The target is dihydroorotate dehydrogenase (quinone) from Eubacteriales.

Target sequence: MNEINEEYYDGFEGEPEMIFTLVKSNGQKEEFGIWDGYFSTIIKKVKPKENGWTGLAYYYHLYIGWYDESPWMVENLIESYEQLKEIDIESFENDEDKKVLVKIICMFKKAIDNGEKIYISYE

Starting nanobody, numbered sequentially along the chain: EVQLVESGGGLVQPGRSLTLSCAASGFTFSTSVMGWYRQAPGKQRELVAAIYEGYTDYADSVKGRFTISRDNAKNSIYLQMNSLRPEDTALYYCAAREDGSRKTYWGQGTQVTVSS

Folding the sequences together gives this model.
């Protein structure tokens, strides 16, 4: 019924997992599960603006209860998508970080193009 | 052992001011996001203000009236509440999350009551 891609969680069993869920218009779900450390590495590349972080980086840095409220919807999906696209992909030391970023960006783009929603959960 | 100890709550008249304090211990204070939540009876707990490395965020309902501040030397945050209204009546909680942590720490709360 639901498919999950956990390619980037393989080998991290027992470690925290972050799951991105795309809820398609037909009610089916596409899920992408990653080791939490990949997300932390990626999102820390987003630099604050004068008034702090916006989008997904805002939740990571300033939303105190974020991990307690899983799962939650990415409410400003376009802003978060643009924020991720601004990351200098050459700034990563490991290719896996780059690959994970690209997959998240593609998933967000798909959701935006189709007017669909993305949810984030922690396991 | 993590502790968040709120103080400064009380009963005040509308239009007056209060300052809440939260003293923290047992975790790395300087790299944590910290803030204030409030919960009125029968309502969901809501964010009031948060502070991380000098960056702040406020609920729309308190912008311009409340100011959060942080003192790393005292391991404390403060909430200056001006122009208080009856709808600000709630139990105010200090909350914290360490950078990169999945654990949220909560205080026990301090009551603020705004009434004539």
């Amino acid at each position: 019924m639901n498919e999950i891609n956990e390619e980037y969680y393989d080998g991290f069993e027992g470690e925290p997992e972050m799951i991105f869920t795309l809820v398609k218009s037909n009610g089916q779900k596409e899920e992408f599960g990653i080791w939490d450390g990949y997300f932390s590495t990626i999102i820390k590349k987003v630099k604050p603006k004068e008034n702090g972080w916006t989008g997904l980086a805002y939740y990571y840095h300033l939303y105190i209860g974020w991990y307690d409220e899983s799962p939650w919807m990415v409410e400003n999906l376009i802003e978060s998508y643009e924020q991720l696209k601004e990351i200098d992909i050459e700034s990563f030391e490991n290719d896996e970080d780059k690959k994970v970023l690209v997959k998240i960006i593609c998933m967000f783009k798909k959701a935006i193009d189709n007017g669909e929603k993305i949810y984030i959960s922690y396991e | 052992e993590v502790q968040l100890v709120e103080s400064g709550g009380g009963l005040v008249q509308p239009g007056r001011s209060l300052t809440l304090s939260c003293a923290a211990s047992g975790f790395t204070f300087s790299t944590s996001v910290m803030g204030w939540y409030r919960q009125a009876p029968g309502k969901q707990r809501e964010l009031v203000a948060a502070i991380y490395e000098g960056y702040t965020d406020y609920a729309d309902s308190v912008k311009g009236r409340f100011t959060i501040s942080r003192d790393n030397a005292k391991n404390s945050i403060y909430l200056q509440m001006n122009s208080l209204r009856p709808e600000d009546t709630a139990l105010y909680y200090c909350a914290a999350r360490e950078d990169g942590s999945r654990k949220t720490y909560w205080g026990q709360g301090t009551q603020v009551t705004v009434s004539s």

All structures and outcomes described here are model predictions, and none has been tested experimentally.

## Round 1: positions 55 and 104

The nanobody's tyrosine 55 was changed to arginine and threonine 104 to proline. Tyr55, in CDR2, lay against target Pro48, Asn51, Gly52 and Trp53, while Thr104, in CDR3, hydrogen-bonded to target Asp68 and the Ile64 backbone. Predicted binding was reduced, so the starting design remained the template, the best design so far. No reliable pose emerged; lost aromatic packing or proline's rigid backbone could have been responsible.

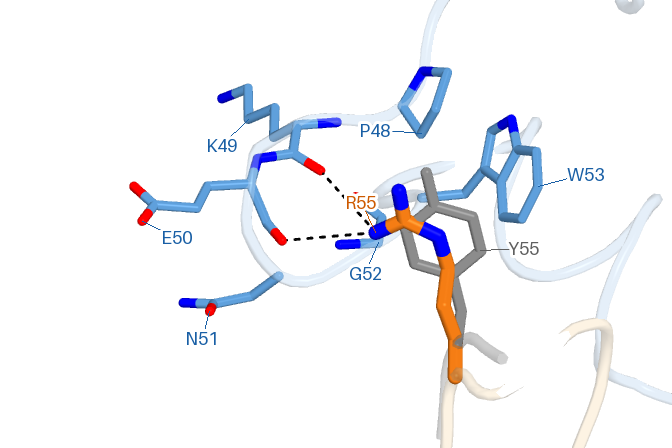
Tyrosine 55 to arginine, with the old side chain gray, the new one orange and target residues Pro48 to Trp53 blue. These views use one predicted model apiece and draw its polar contacts as dashes; the text counts only contacts that most of the models share.

## Round 2: position 102

Arginine 102 to methionine replaced a CDR3 residue that touched target Pro16 and Tyr67 and hydrogen-bonded to the Glu123 backbone. Predicted binding was essentially unchanged, and the template stayed. Methionine settled against target Met18, Phe39, Trp66, Tyr67 and Tyr122, suggesting that hydrophobic packing compensated for the lost contacts.

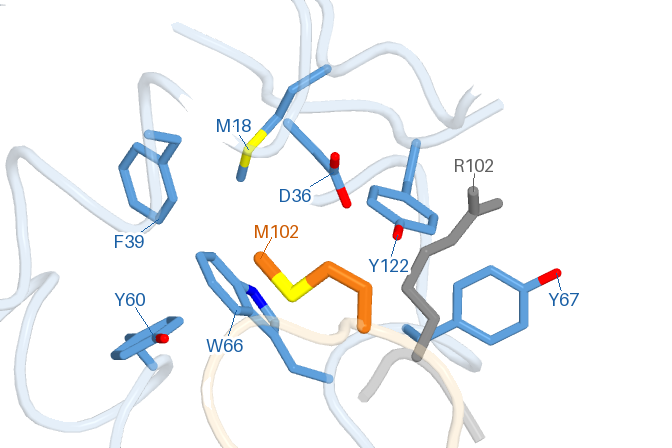
Arginine 102 to methionine, near target Met18, Phe39, Trp66, Tyr67 and Tyr122.

## Round 3: position 50

In CDR2, alanine 50, which grazed target Leu62 and Ile64, was changed to phenylalanine. Predicted affinity decreased. The complex could not be modelled with confidence, but there may have been too little room for a ring.

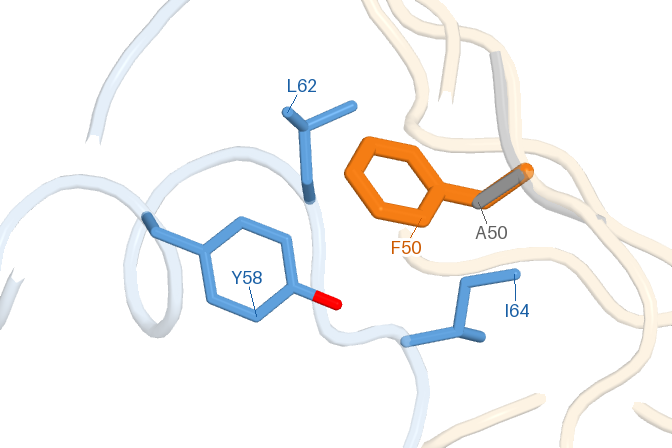
Alanine 50 to phenylalanine, overlaid on the earlier pose beside target Tyr58, Leu62 and Ile64.

## Round 4: positions 57 and 104

Aspartate 57 to arginine was paired with threonine 104 to lysine. Asp57, in CDR2, hydrogen-bonded to target Tyr58, and Thr104 to target Ile64 and Asp68. The result was a predicted loss, with no dependable structure. Either long, positive side chain might have fitted poorly where a short one had been.

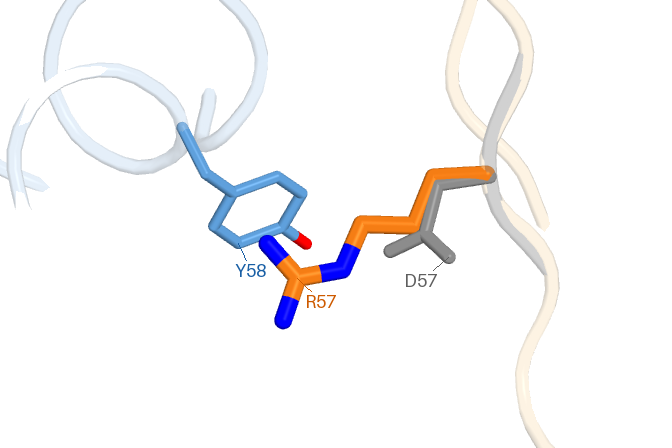
Aspartate 57 to arginine, overlaid on the earlier pose beside target Tyr58.

## Round 5: positions 33 and 52

Valine 33 to aspartate came with tyrosine 52 to glutamate. Val33, in CDR1, rested on target Leu62 and Ile64, and Tyr52, in CDR2, on target Trp53, His61 and Leu62. The pair was predicted to weaken binding. Its geometry was uncertain, though burying carboxylates against this largely hydrophobic patch would probably be costly.

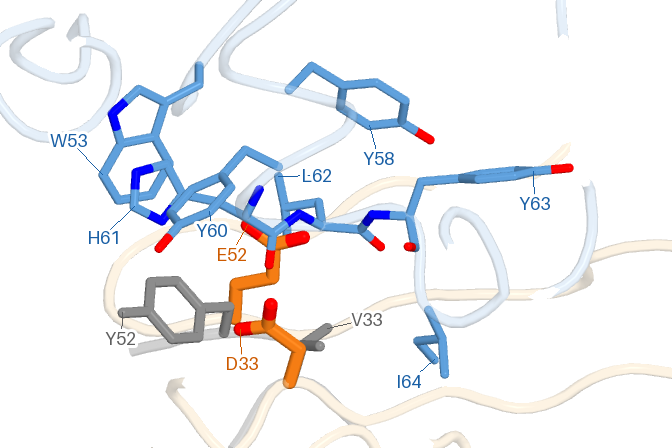
Valine 33 to aspartate and tyrosine 52 to glutamate, overlaid on the earlier pose near target Trp53, His61, Leu62 and Ile64.

## Round 6: positions 102 and 104

Arginine 102 to glutamate and threonine 104 to valine altered the CDR3 residues facing target Pro16, Tyr67 and Glu123, and Ile64 and Asp68, respectively. Predicted binding was reduced, and no clear pose emerged. Placing a negative charge near target Glu123 was one plausible cause.

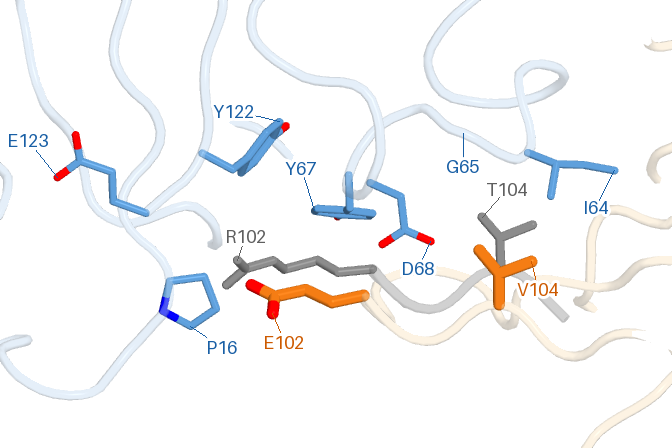
Arginine 102 to glutamate and threonine 104 to valine, near target Pro16, Ile64, Tyr67, Asp68 and Glu123.

## Round 7: positions 52 and 99

Tyrosine 52 was changed to lysine and aspartate 99 to isoleucine. Tyr52 touched target Trp53, His61 and Leu62, while Asp99, in CDR3, formed a salt bridge with target Lys44. Predicted affinity decreased. Without a trustworthy structure, the missing ring and the missing salt bridge both remained possible explanations.

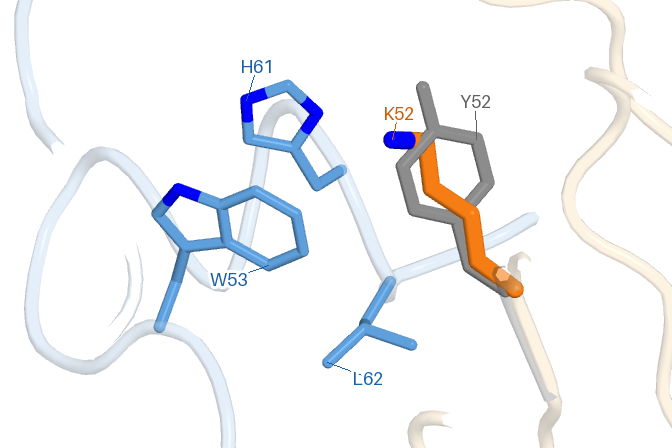
Tyrosine 52 to lysine, overlaid on the earlier pose beside target Trp53, His61 and Leu62.

## Round 8: positions 55 and 102

Tyrosine 55 to valine and arginine 102 to valine shortened the side chains lying on the target's Pro48–Trp53 loop and on its Pro16 and Tyr67. This brought a predicted loss. The placement was unreliable, but valine may have lacked the reach for either surface.

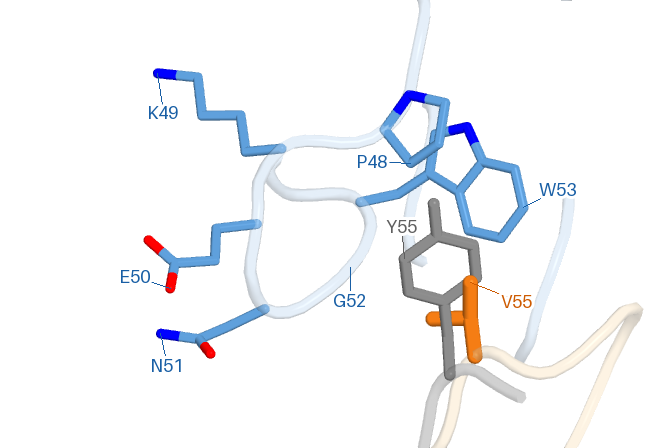
Tyrosine 55 to valine, beside target residues Pro48 to Trp53.

## Round 9: position 104

Threonine 104 to valine, now alone, removed the hydroxyl from the residue that hydrogen-bonded to target Ile64 and Asp68. Predicted binding was about the same, although the pose was uncertain, and the template was retained. This tentatively suggested that the hydroxyl was dispensable and that Glu102 had been the liability in round 6.

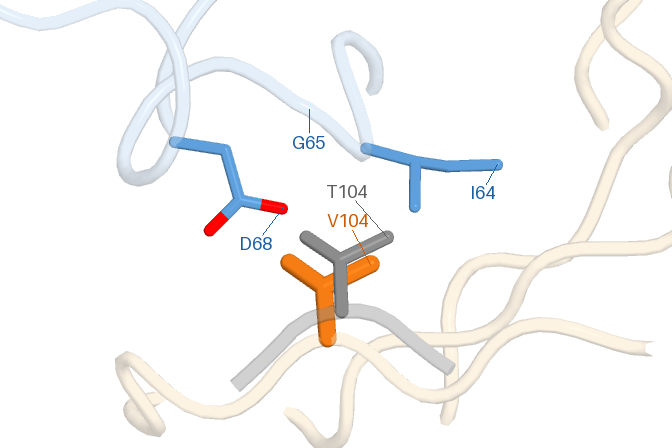
Threonine 104 to valine, beside target Ile64, Gly65 and Asp68.

## Round 10: positions 33 and 54

Valine 33 to isoleucine accompanied glycine 54 to glutamate. Val33 sat against target Leu62 and Ile64, whereas Gly54, in CDR2, had no consistent contact. Together they were predicted to weaken binding. No firm structure was available to distinguish crowding at 33 from a disturbed loop at 54.

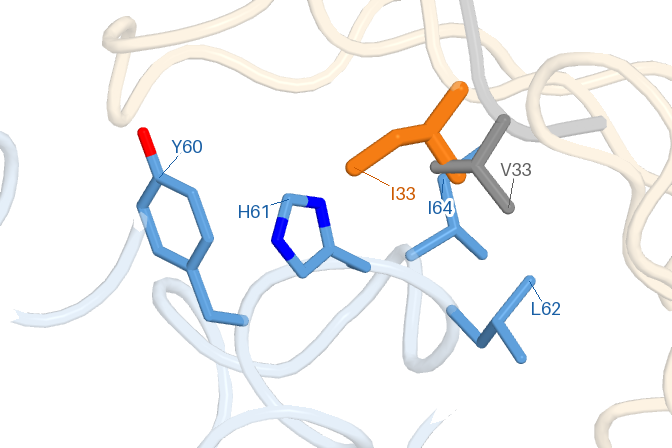
Valine 33 to isoleucine, near target Tyr60, His61, Leu62 and Ile64.

## Round 11: positions 96 and 97

In CDR3, alanine 96 was changed to leucine and arginine 97 to valine. Ala96 only brushed target Ile64. Arg97 hydrogen-bonded to the target backbone at Tyr59, Tyr60, Tyr63 and Ile64 and leaned on Ile64 and Tyr67. Predicted affinity decreased, with no convincing pose. Valine's side chain cannot donate hydrogen bonds, a likely cause, though leucine's bulk may have contributed.

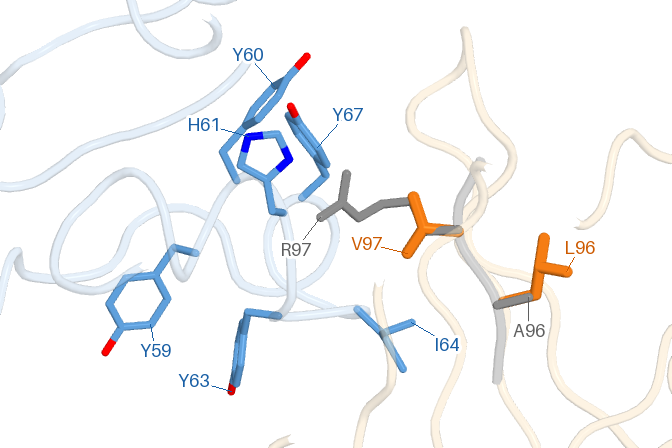
Alanine 96 to leucine and arginine 97 to valine, overlaid on the earlier pose near target Tyr59, Tyr60, Tyr63, Ile64 and Tyr67.

## Round 12: position 101

Serine 101 to glycine removed a CDR3 side chain that scarcely reached target Tyr67. Predicted binding was improved, and this became the template. Glycine was equally peripheral, while the nanobody's Val33 gained contact with target His61. The local contacts did not explain the result; glycine may have eased the loop's conformation.

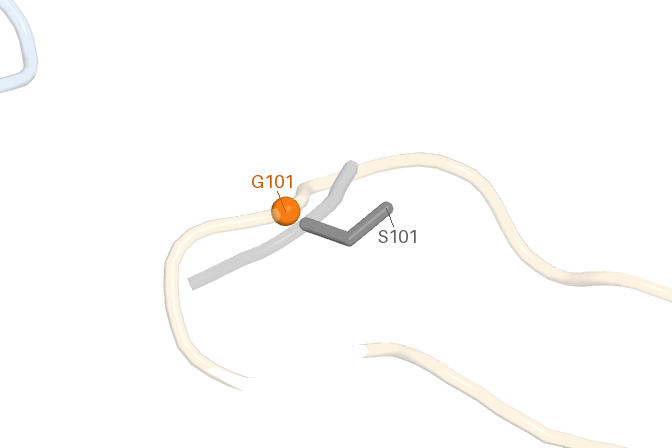
Serine 101 to glycine, with no target residue close enough to draw.

## Round 13: positions 52 and 58

Tyrosine 52 to arginine was combined with tyrosine 58 to tryptophan, both in CDR2. Tyr52 touched target Trp53, His61 and Leu62, while the nanobody's Tyr58 had no stable contact. A large predicted gain followed, and both substitutions entered the template.

Arg52 lay against target His61 and hydrogen-bonded to its backbone, but Trp58 made no steady contact in this model. Elsewhere, the nanobody's Arg102 gained bonds to the target backbone at Glu17 and Glu123, while contacts including Val33's with target His61 lapsed. Arg52's new bond may have helped, but neither substitution could be credited alone.

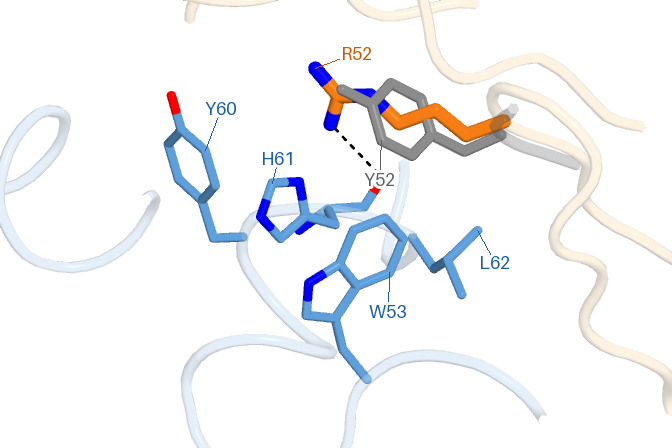
Tyrosine 52 to arginine, near target Trp53, Tyr60, His61 and Leu62.

## Round 14: positions 57 and 104

Aspartate 57 to glycine and threonine 104 to valine replaced the residues hydrogen-bonded to target Tyr58 and to target Ile64 and Asp68. The pair was predicted to strengthen binding and was carried forward.

Gly57 only skimmed target Tyr58 and Leu62, and Val104 rested against Ile64 and Asp68. The nanobody's framework Tyr37 gained hydrogen bonds to target Glu69 and the Gly65 backbone, while its Arg97 lost those to target Tyr59 and Tyr60. Since valine alone had seemed neutral, the benefit probably depended on Gly57 or on the altered template.

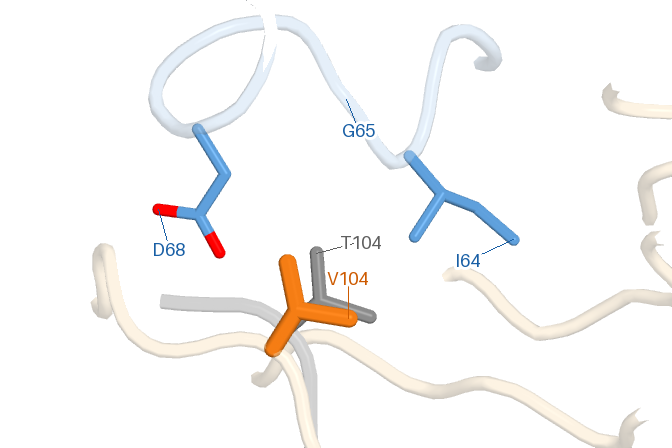
Threonine 104 to valine, beside target Ile64, Gly65 and Asp68.

## Round 15: positions 55 and 56

Tyrosine 55 to asparagine came with threonine 56 to leucine. Tyr55 covered the target's Pro48–Trp53 loop, and its CDR2 neighbour lightly touched target Tyr58 and Leu62. Predicted affinity decreased sharply, leaving the template in place. No reliable pose was found; losing the ring seemed the likelier cause, although it was not isolated.

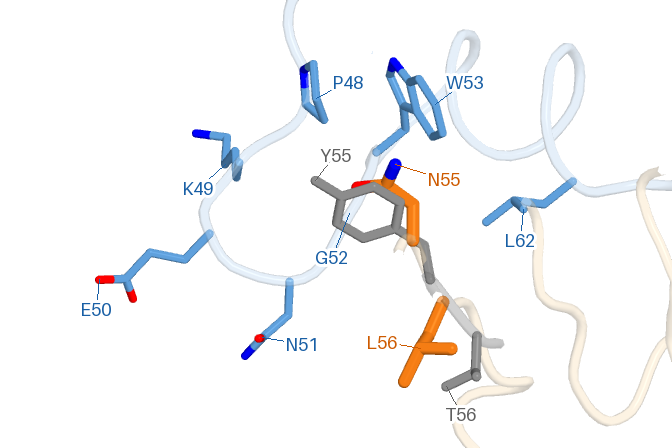
Tyrosine 55 to asparagine and threonine 56 to leucine, near target Pro48 to Trp53 and Leu62.

## Round 16: position 58

Tryptophan 58 to tyrosine restored the nanobody's original residue. In the current template, Trp58 had come to lie against target Tyr58, Tyr59, Leu62 and Tyr63, its backbone hydrogen-bonding to target Tyr58. Predicted binding was reduced, so tryptophan stayed. The tyrosine merely grazed target Tyr58, implying that the larger indole covered this hydrophobic surface better.

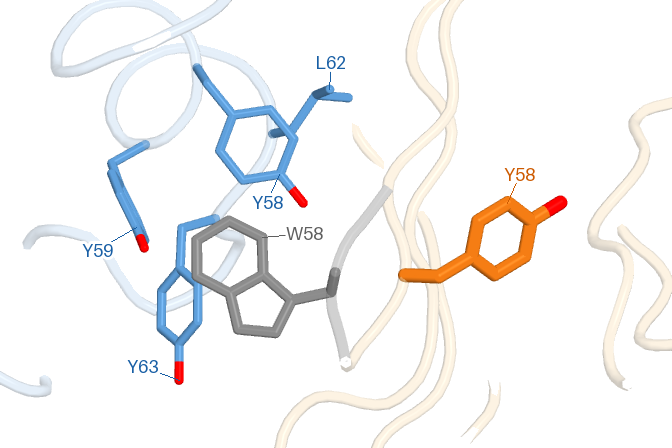
Tryptophan 58 to tyrosine, beside target Tyr58, Tyr59, Leu62 and Tyr63.

## Round 17: positions 34 and 55

Methionine 34 was changed to aspartate and tyrosine 55 to glutamate. Met34, in CDR1, hardly touched target Ile64, while Tyr55 lay along the target's Pro48–Trp53 loop. The predicted loss was large, and the pose unresolved. Position 34 usually points into a nanobody's core, so a charge there may have compounded the loss of the ring.

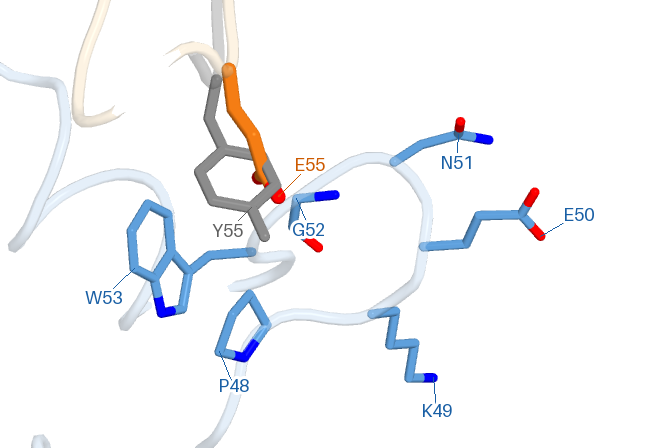
Tyrosine 55 to glutamate, overlaid on the earlier pose beside target Pro48 to Trp53.

## Round 18: positions 58 and 104

Tryptophan 58 to tyrosine was joined by valine 104 to serine. Trp58 contacted target Tyr58, Tyr59, Leu62 and Tyr63, and Val104 contacted target Ile64 and Asp68. Predicted binding was greatly reduced.

The tyrosine again made little contact. Ser104 touched target Ile64 and hydrogen-bonded to Asp68, but the nanobody's Tyr37 lost its hold on target Gly65 and Glu69. The drop exceeded that of round 16, suggesting that valine's branched shape was worth more than serine's hydrogen bonds.

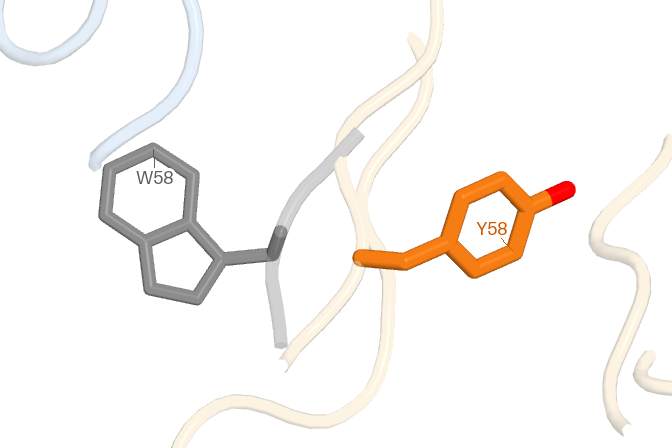
Tryptophan 58 to tyrosine, with the old binder overlaid on the new pose and no target residue near enough to draw.

## Round 19: position 102

Arginine 102 to glycine removed the side chain resting on target Pro16 and Tyr67. It was predicted to weaken binding substantially and was not kept. Glycine retained only a glancing contact with target Tyr67. Since methionine had been tolerated earlier, packing by a long side chain probably mattered more than positive charge.

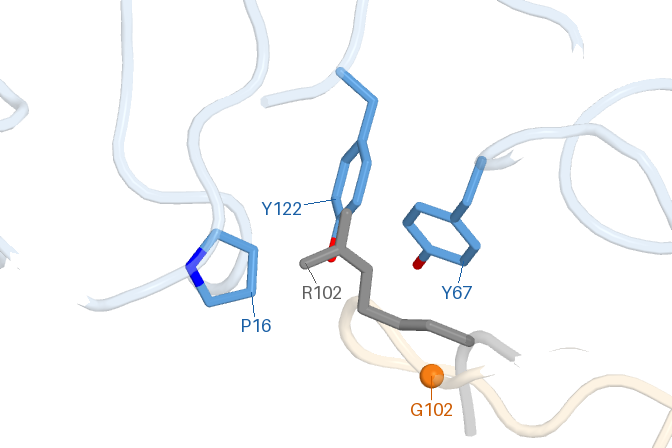
Arginine 102 to glycine, near target Pro16, Tyr67 and Tyr122.

## The final design and what the predictions favor

The best design was the template from round 14, a large predicted gain over the start. It carried tyrosine 52 to arginine, aspartate 57 to glycine, tyrosine 58 to tryptophan, serine 101 to glycine and threonine 104 to valine.

Final sequence: EVQLVESGGGLVQPGRSLTLSCAASGFTFSTSVMGWYRQAPGKQRELVAAIREGYTGWADSVKGRFTISRDNAKNSIYLQMNSLRPEDTALYYCAAREDGGRKVYWGQGTQVTVSS

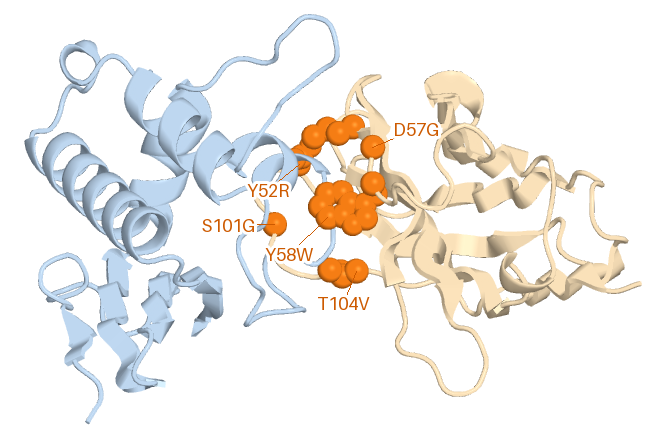
The final complex, with the target pale blue, the binder pale orange and side chains that differ from the start as orange spheres.

The predictions favor a binder that surrounds target Leu62, Tyr63 and Ile64 with nonpolar side chains: here Val33, Leu47, Ala50, Ala95 and Val104. They favor large rings alongside, with Tyr55 on the target's Pro48–Trp53 loop and Trp58 on the patch around target Tyr59. The binder's Arg52, Arg97 and Tyr37 supply hydrogen bonds to the target backbone. Position 102 appears to need a long side chain reaching target Tyr67, while glycine suits 101 and, together with Val104, position 57.

The predictions argue against a bulky ring at 50, a smaller ring at 58, glycine at 102 and serine at 104. With less certainty, because those substitutions came in pairs, they also disfavor replacing Tyr55 or Arg97 and introducing acidic residues at 33, 34, 52 or 102.